# Shaping a nanobody interface with PqiC

The starting design was a nanobody (VHH) modelled against the strands, loops and helical residues of one site on PqiC, an intermembrane transport lipoprotein from Escherichia coli.

Target sequence: CSSGEINKNYYQLPVVQSGTQSTASQGNRLLWVEQVTVPDYLAGNGVVYQTSDVKYVIANNNLWASPLDQQLRNTLVANLSTQLPGWVVASQPLGSAQDTLNVTVTEFNGRYDGKVIVSGEWLLNHQGQLIKRPFRLEGVQTQDGYDEMVKVLAGVWSQEAASIAQEIKRLP

Starting nanobody: EVQLVESGGGLVQPGGSLRLSCAASGFTFSEYFMSWVRQAPGKGLEWIGRIATDGYVLYNPSLKSLVTISRDNSKNTLYLQMNSLRAEDTATYYCARQDLESPSLGLGGLDYWGQGTTVTVSS

Here is the predicted structure of the unmutated complex.
Amino acid sequence: CSSGEINKNYYQLPVVQSGTQSTASQGNRLLWVEQVTVPDYLAGNGVVYQTSDVKYVIANNNLWASPLDQQLRNTLVANLSTQLPGWVVASQPLGSAQDTLNVTVTEFNGRYDGKVIVSGEWLLNHQGQLIKRPFRLEGVQTQDGYDEMVKVLAGVWSQEAASIAQEIKRLP
Amino acid sequence: EVQLVESGGGLVQPGGSLRLSCAASGFTFSEYFMSWVRQAPGKGLEWIGRIATDGYVLYNPSLKSLVTISRDNSKNTLYLQMNSLRAEDTATYYCARQDLESPSLGLGGLDYWGQGTTVTVSS
Repeated sequence: CSSGEINKNYYQLPVVQSGTQSTASQGNRLLWVEQVTVPDYLAGNGVVYQTSDVKYVIANNNLWASPLDQQLRNTLVANLSTQLPGWVVASQPLGSAQDTLNVTVTEFNGRYDGKVIVSGEWLLNHQGQLIKRPFRLEGVQTQDGYDEMVKVLAGVWSQEAASIAQEIKRLP
Repeated sequence: EVQLVESGGGLVQPGGSLRLSCAASGFTFSEYFMSWVRQAPGKGLEWIGRIATDGYVLYNPSLKSLVTISRDNSKNTLYLQMNSLRAEDTATYYCARQDLESPSLGLGGLDYWGQGTTVTVSS
């Protein structure tokens, strides 16, 4: 049998919510999630797996269903919207009184030690005040495969969204 | 051509120890992750563990205290040390190579397999 067929899998990050509250966005506090950027090795279609201190594999047959930076921004907006009542959170400009959030992701991959890593930094412009925070979060992958890797990555990304929301809640 | 040849199997008494070897050829052994897998008679495949190129090992948690995986890149050889063997450790033991693209914490991504070596634990 000539099995020239290669099965490809396409992944979309799920939105991982910690609560069940459905919130209608309302309020006079505005947050524009302007950009989530990724480095070049994460910008391709393949899911990334780290195989040594310095080596990575970019999968040919396990792919992001849409660009990772778009998926990260969309899931971040969704998570922040549910966690910031009294805020309108959007991926588009909202007006002159808006805060802006920019996130630079530096790691978003599985690792050969059985963990996943999500790292980077975010920059918030709160009415002219700049607040910059690094993040470096790990998750443990207890089941085999890219399906589980993506689920663990999404959970860790949701934890970062929650951390950002907590910092924003503390603003005057 | 990729070849993996296991050796060291045989009959051993309960409580005994055994060291299995896997000789690799036809590829650059030092660049690949390698796994041990076993299959007891009438049972499915059970992943034992995976060793990375730098020697870091991930083990099946249920077997972690029973086995030690090591490699000697200068000899192109993968090893499995088993201690305190019990009848339930009777199985065919396979060495397998991990495809460079696929992560594995188990049976996924193993692209080449040896023929296996049989271990029988019996009094």

Numbering is sequential along each chain and follows no antibody scheme. All structures were predicted, and every binding outcome was computed from them rather than measured.

Binder F33 in CDR1 and A52, D54 and Y56 in CDR2 gathered around target Y112, while binder R50 hydrogen-bonded to target Y49 and the Y112 backbone. In CDR3, E101 reached the target loop around N60, P103 lay against target Y49, Y146 and M149, and the backbone of L105 and G108 bonded to target D144. Each mutant was made from, and compared with, the running best, initially this design.

## The near side of CDR3

E101N replaced a glutamate that rested on target A59 and N60, hydrogen-bonded to the backbone of N60 and N61, and bonded through its own backbone to target Y146. The mutation was predicted to diminish binding and was dropped. Asparagine only grazed target V57, A59 and N60, probably because the shorter, neutral side chain could not reproduce the carboxylate's hydrogen bonds.

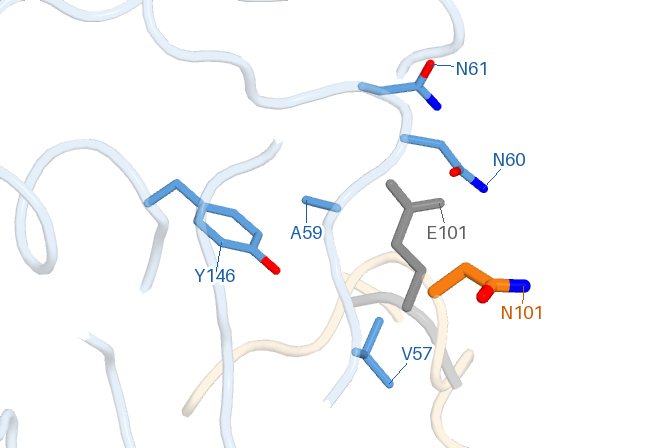
E101N, with the old side chain in gray, the new one in orange, and target V57, A59, N60, N61 and Y146 in blue. Only one of the repeated predictions is pictured each time, with dashes for its possible hydrogen bonds; a bond that most other predictions lack is treated as absent in the text.

Next door, L100P removed a leucine that only brushed target V57. Predicted binding stayed about the same, so the starting design remained the running best. Proline made glancing contact with target Y49 and T51, and some packing elsewhere lapsed. Neither side chain appeared to contribute much directly.

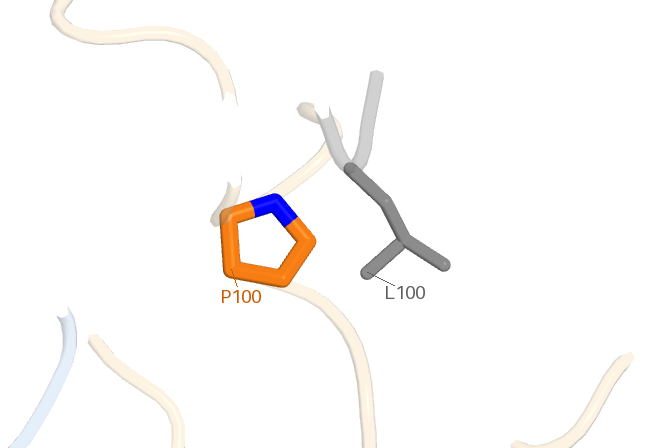
L100P, with the old binder laid onto the new pose.

## Around target Y112 and D144

R50Y/P103I/G108R changed the arginine bonded to target Y49 and Y112, the proline against target Y49, Y146 and M149, and the glycine bonded to target D144. The combination was predicted to diminish binding sharply and was discarded. Binder Y50 kept the hydrogen bonds, I103 met target Y49, V57 and Y146, and R108 formed salt bridges with target D144 and D147, but binder D54 lost hold of target Y112. These plausible contacts did not explain so large a loss, and no one mutation could be blamed.

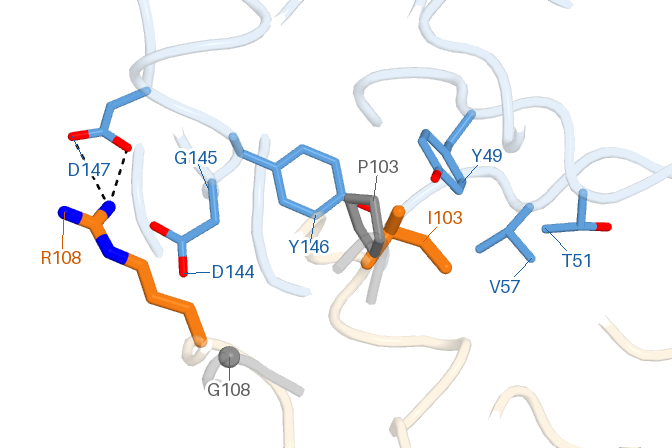
P103I and G108R, with target Y49, V57, D144, Y146 and D147.

Y56K exchanged a tyrosine lying against target Y112 and D113 for lysine. This was predicted to diminish binding, and tyrosine stayed. Lysine formed a salt bridge with target D53 and both touched and hydrogen-bonded to Y112, but binder positions 56 and 58 no longer contacted target D113. A flexible charged chain, costly to order and strip of water, may have been a poor substitute for a broad ring.

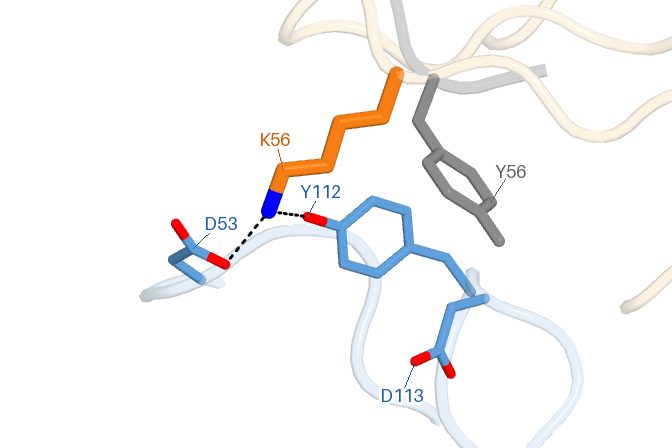
Y56K, with target D53, Y112 and D113.

In F33Y/Q98N/S104H, the phenylalanine had rested on target T51 and Y112, the glutamine had no consistent partner, and the serine had skimmed target D144. The mutant was rejected, as it was predicted to diminish binding greatly. Binder Y33 added a hydrogen bond to the target T51 backbone and H104 lay along target D144 to Y146, while binder A52 and D54 lost contact with target Y112. The added bulk may have displaced CDR2, though the mutations' separate effects were unresolved.

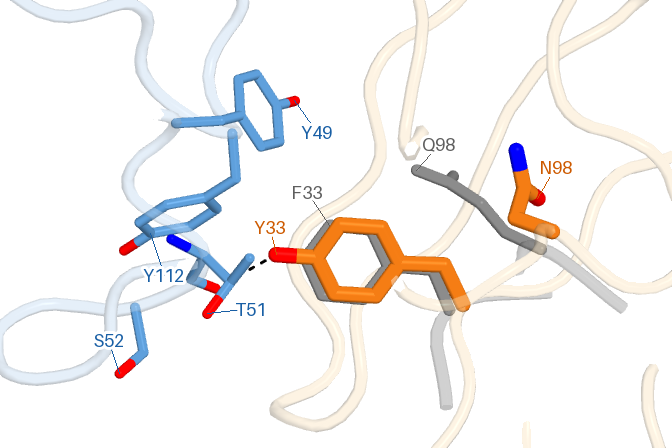
F33Y and Q98N, with target Y49, T51, S52 and Y112.

G108S gave a small side chain to a glycine whose backbone bonded to target D144. It was predicted to boost binding and became the running best. Serine kept that bond and added one from its hydroxyl to the same aspartate. The backbone of binder L107 also bonded to target D144, and that of binder S104 to target Y49. A small donor probably helped surround the carboxylate without crowding it.

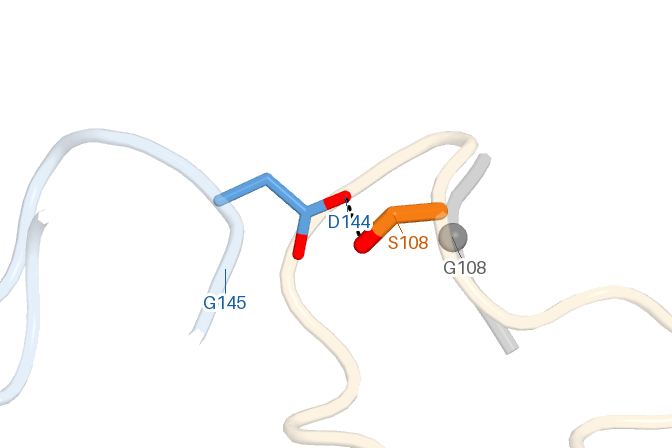
G108S, with target D144 and G145.

D54N/L100P/L105I altered the aspartate that touched and hydrogen-bonded to target Y112, the leucine near target V57, and the leucine against target Q141 and D144. Together these mutations were predicted to boost binding, and all joined G108S in the running best. Binder I105 spread along target Q141 to D144 and kept its backbone bond to D144, N54 touched target Y112 without a hydrogen bond, and P100 remained peripheral. Broader packing or a stiffer CDR3 might have helped, but the credit belonged to the set.

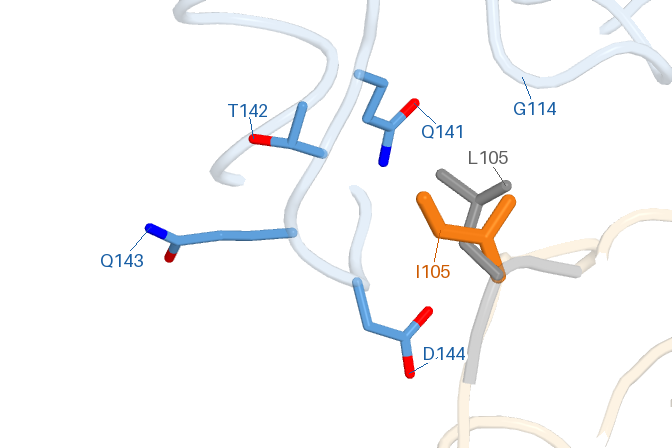
L105I, with target G114 and Q141 to D144.

## CDR3 and the surface around target Y49

P103M replaced a proline that now rested on target Y49. Binding was predicted to be essentially unchanged, and proline was retained. Methionine also met Y49 and made a backbone bond to target Y146, while binder A52 and N54 slipped off target Y112. Gains and losses may have cancelled.

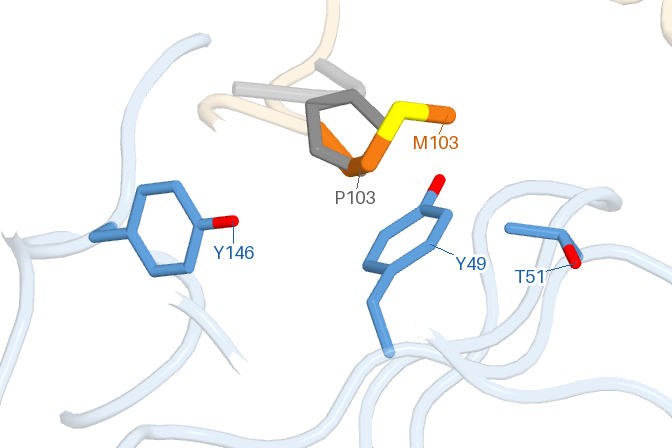
P103M, with target Y49, T51 and Y146.

D99S changed an aspartate with no lasting target contact. It made little difference to predicted binding and was not carried forward. Serine found no partner either, consistent with a position outside the interface, although some CDR1 and CDR2 packing was lost.

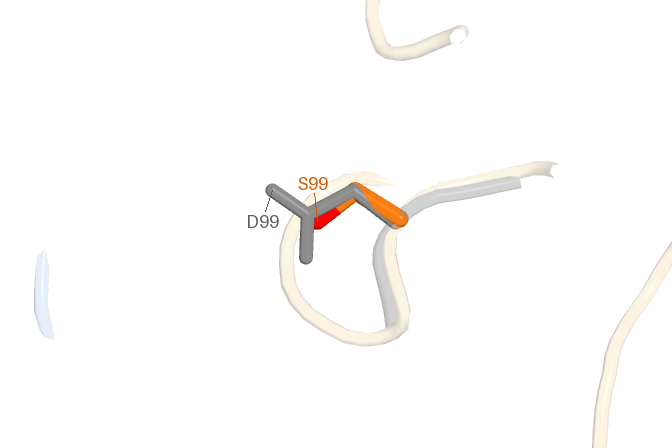
D99S in the binder's CDR3.

N54Y/P103L/I105Q replaced residues that lay against target Y112, Y49 and the Q141 to D144 stretch, respectively. This mutant was predicted to diminish binding severely and was set aside. It could not be placed reliably on the target, so no new contacts could be read. Crowding near target Y112 or a reshaped CDR3 were possible but untested causes.

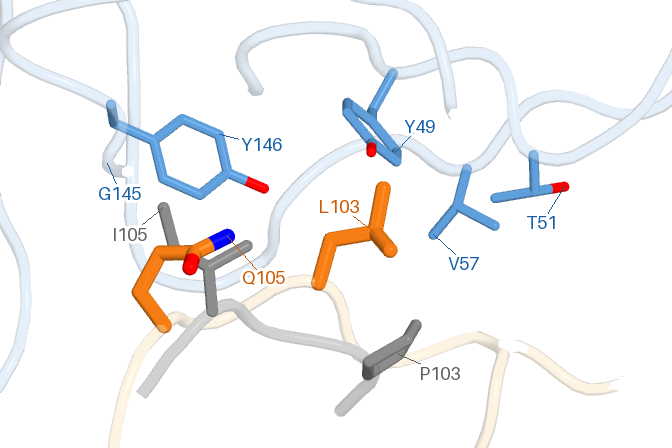
I105Q and P103L, with the old binder laid onto the new pose, and target Y49, T51, V57, G145 and Y146.

S104G/I105T/L107G trimmed a serine hydrogen-bonded to target D144, the isoleucine along target Q141 to D144, and a leucine whose backbone bonded to D144. The trimming was predicted to diminish binding, leaving the running best in place. Binder T105 kept its backbone bond but lost the packing, and both glycines made only faint contact. Smaller side chains and a more flexible backbone plausibly loosened the loop around target D144.

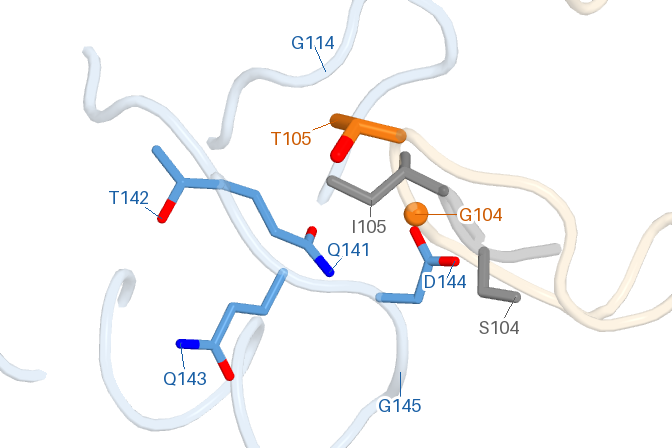
I105T and S104G, with target G114 and Q141 to G145.

Q98N, now tested alone, shortened a glutamine that had no stable contact with the target. Predicted binding held level, and glutamine was kept. Asparagine likewise found no steady partner. This suggested that the earlier loss with F33Y/Q98N/S104H owed more to the other mutations, although the background had since changed.

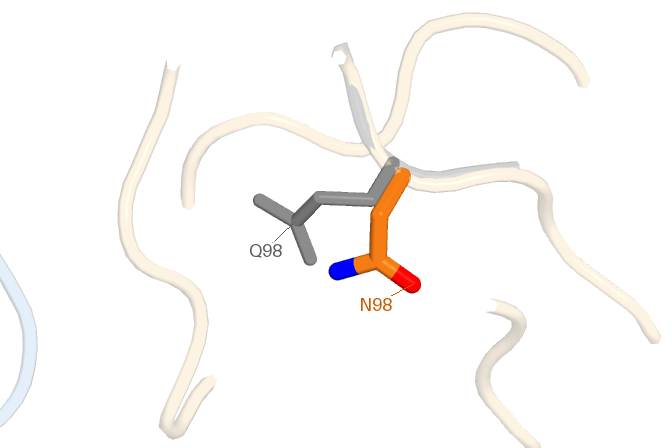
Q98N in the binder's CDR3.

P103W put tryptophan in place of the proline against target Y49. It was predicted to boost binding slightly and entered the running best. Tryptophan contacted target Y49, R111, Y112, Q141, G145, Y146 and M149, and hydrogen-bonded to Q141. Its large ring seemed to suit this partly aromatic surface. The gain may have been small because binder R50 lost its bond to target Y49, and binder A52 and N54 drew away from target Y112.

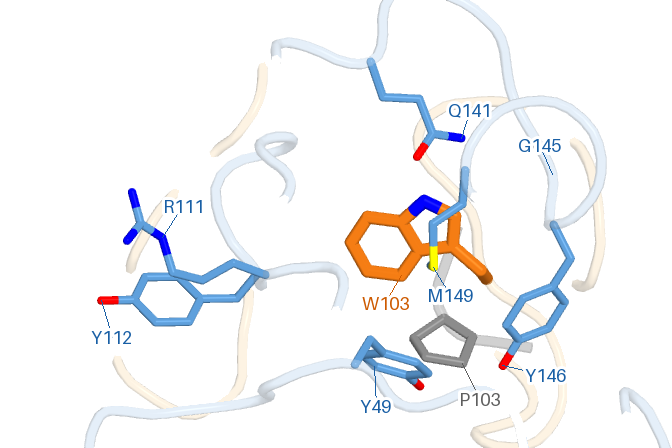
P103W, with target Y49, R111, Y112, Q141, G145, Y146 and M149.

## The target loops at N60 and D144

E101I removed a glutamate that by now lay against target A59 to N61 and hydrogen-bonded to the backbone of N60 to N62 and the side chain of N62. The exchange was predicted to diminish binding and was not kept. Isoleucine touched target V57 and N60 and preserved the backbone bond to target Y146, but its side chain could make no hydrogen bonds. As with E101N, the loop appeared to favor a long side chain ending in a carboxylate.

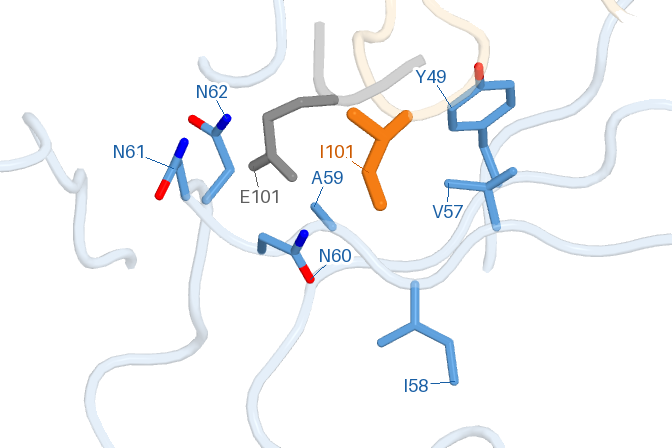
E101I, with target Y49 and V57 to N62.

I105L restored the original leucine where isoleucine lay along target Q141 to D144. The predicted effect on binding was negligible, so isoleucine stayed. Leucine met target G114 and Q141 and kept its backbone bond to D144, though binder G106 and L107 lost theirs. Either hydrophobic residue apparently served, a further reason not to credit the earlier triple mutant's gain to L105I alone.

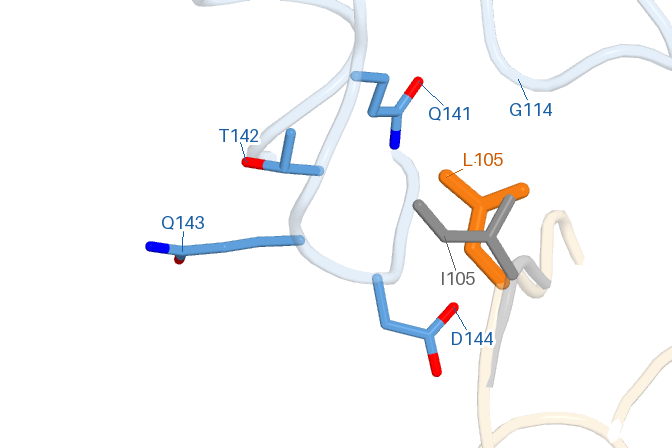
I105L, with target G114 and Q141 to D144.

R50E/S104R/S108H changed the arginine bonded to the target Y112 backbone, a serine just reaching target D144, and the serine bonded to D144 through both backbone and hydroxyl. It was predicted to diminish binding drastically, and the running best stood. No dependable bound arrangement emerged. Reversing a charge near target D113 and adding bulk around D144 were both plausible causes, but could not be separated.

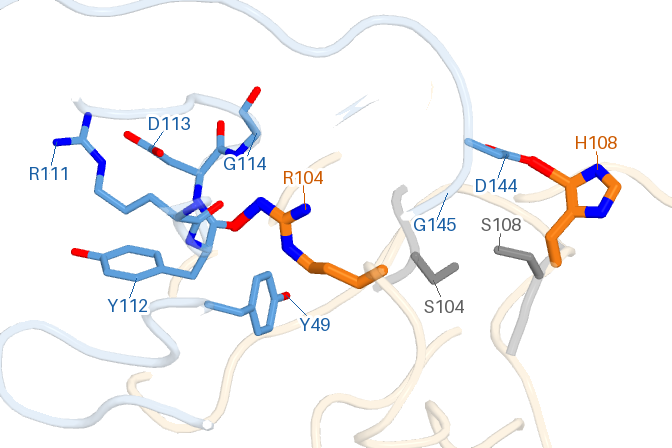
S104R and S108H, with target Y49, R111 to G114, D144 and G145.

## The whole interface

The overall best design carried D54N/L100P/P103W/L105I/G108S, which together were predicted to boost binding greatly over the start, with a confidently modelled interface.

Final nanobody: EVQLVESGGGLVQPGGSLRLSCAASGFTFSEYFMSWVRQAPGKGLEWIGRIATNGYVLYNPSLKSLVTISRDNSKNTLYLQMNSLRAEDTATYYCARQDPESWSIGLSGLDYWGQGTTVTVSS

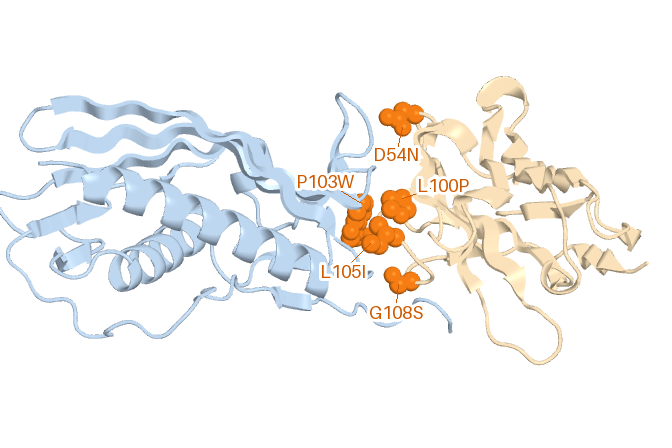
The final complex, with the target in pale blue, the binder in pale orange, and side chains that differ from the start as orange spheres.

The predictions favored a binder whose CDR3 engaged several neighboring patches. Binder position 101 called for glutamate to hydrogen-bond with target N60 to N62. At 103, proline and methionine were comparable, while tryptophan, spanning target Y49, Y112 and Y146, had a slight edge. Isoleucine or leucine at 105 covered target Q141, and serine at 108 joined the backbone of binder residues 105 to 108 in holding target D144.

Outside CDR3, the predictions preferred tyrosine over lysine at binder position 56, against target Y112 and D113. Binder F33 and R50 also contacted Y112 and seemed prudent to keep, though neither was mutated alone. Binder positions 98 to 100 tolerated the substitutions tried.

The predictions argued against removing the carboxylate at binder position 101 and against paring down the loop around target D144. Every mutant with a bulky residue at binder position 104 or 108 also fared much worse, though always alongside other mutations. New salt bridges did not guarantee a gain, and the favored designs combined aromatic packing at target Y112 with compact hydrogen-bond donors around target D144.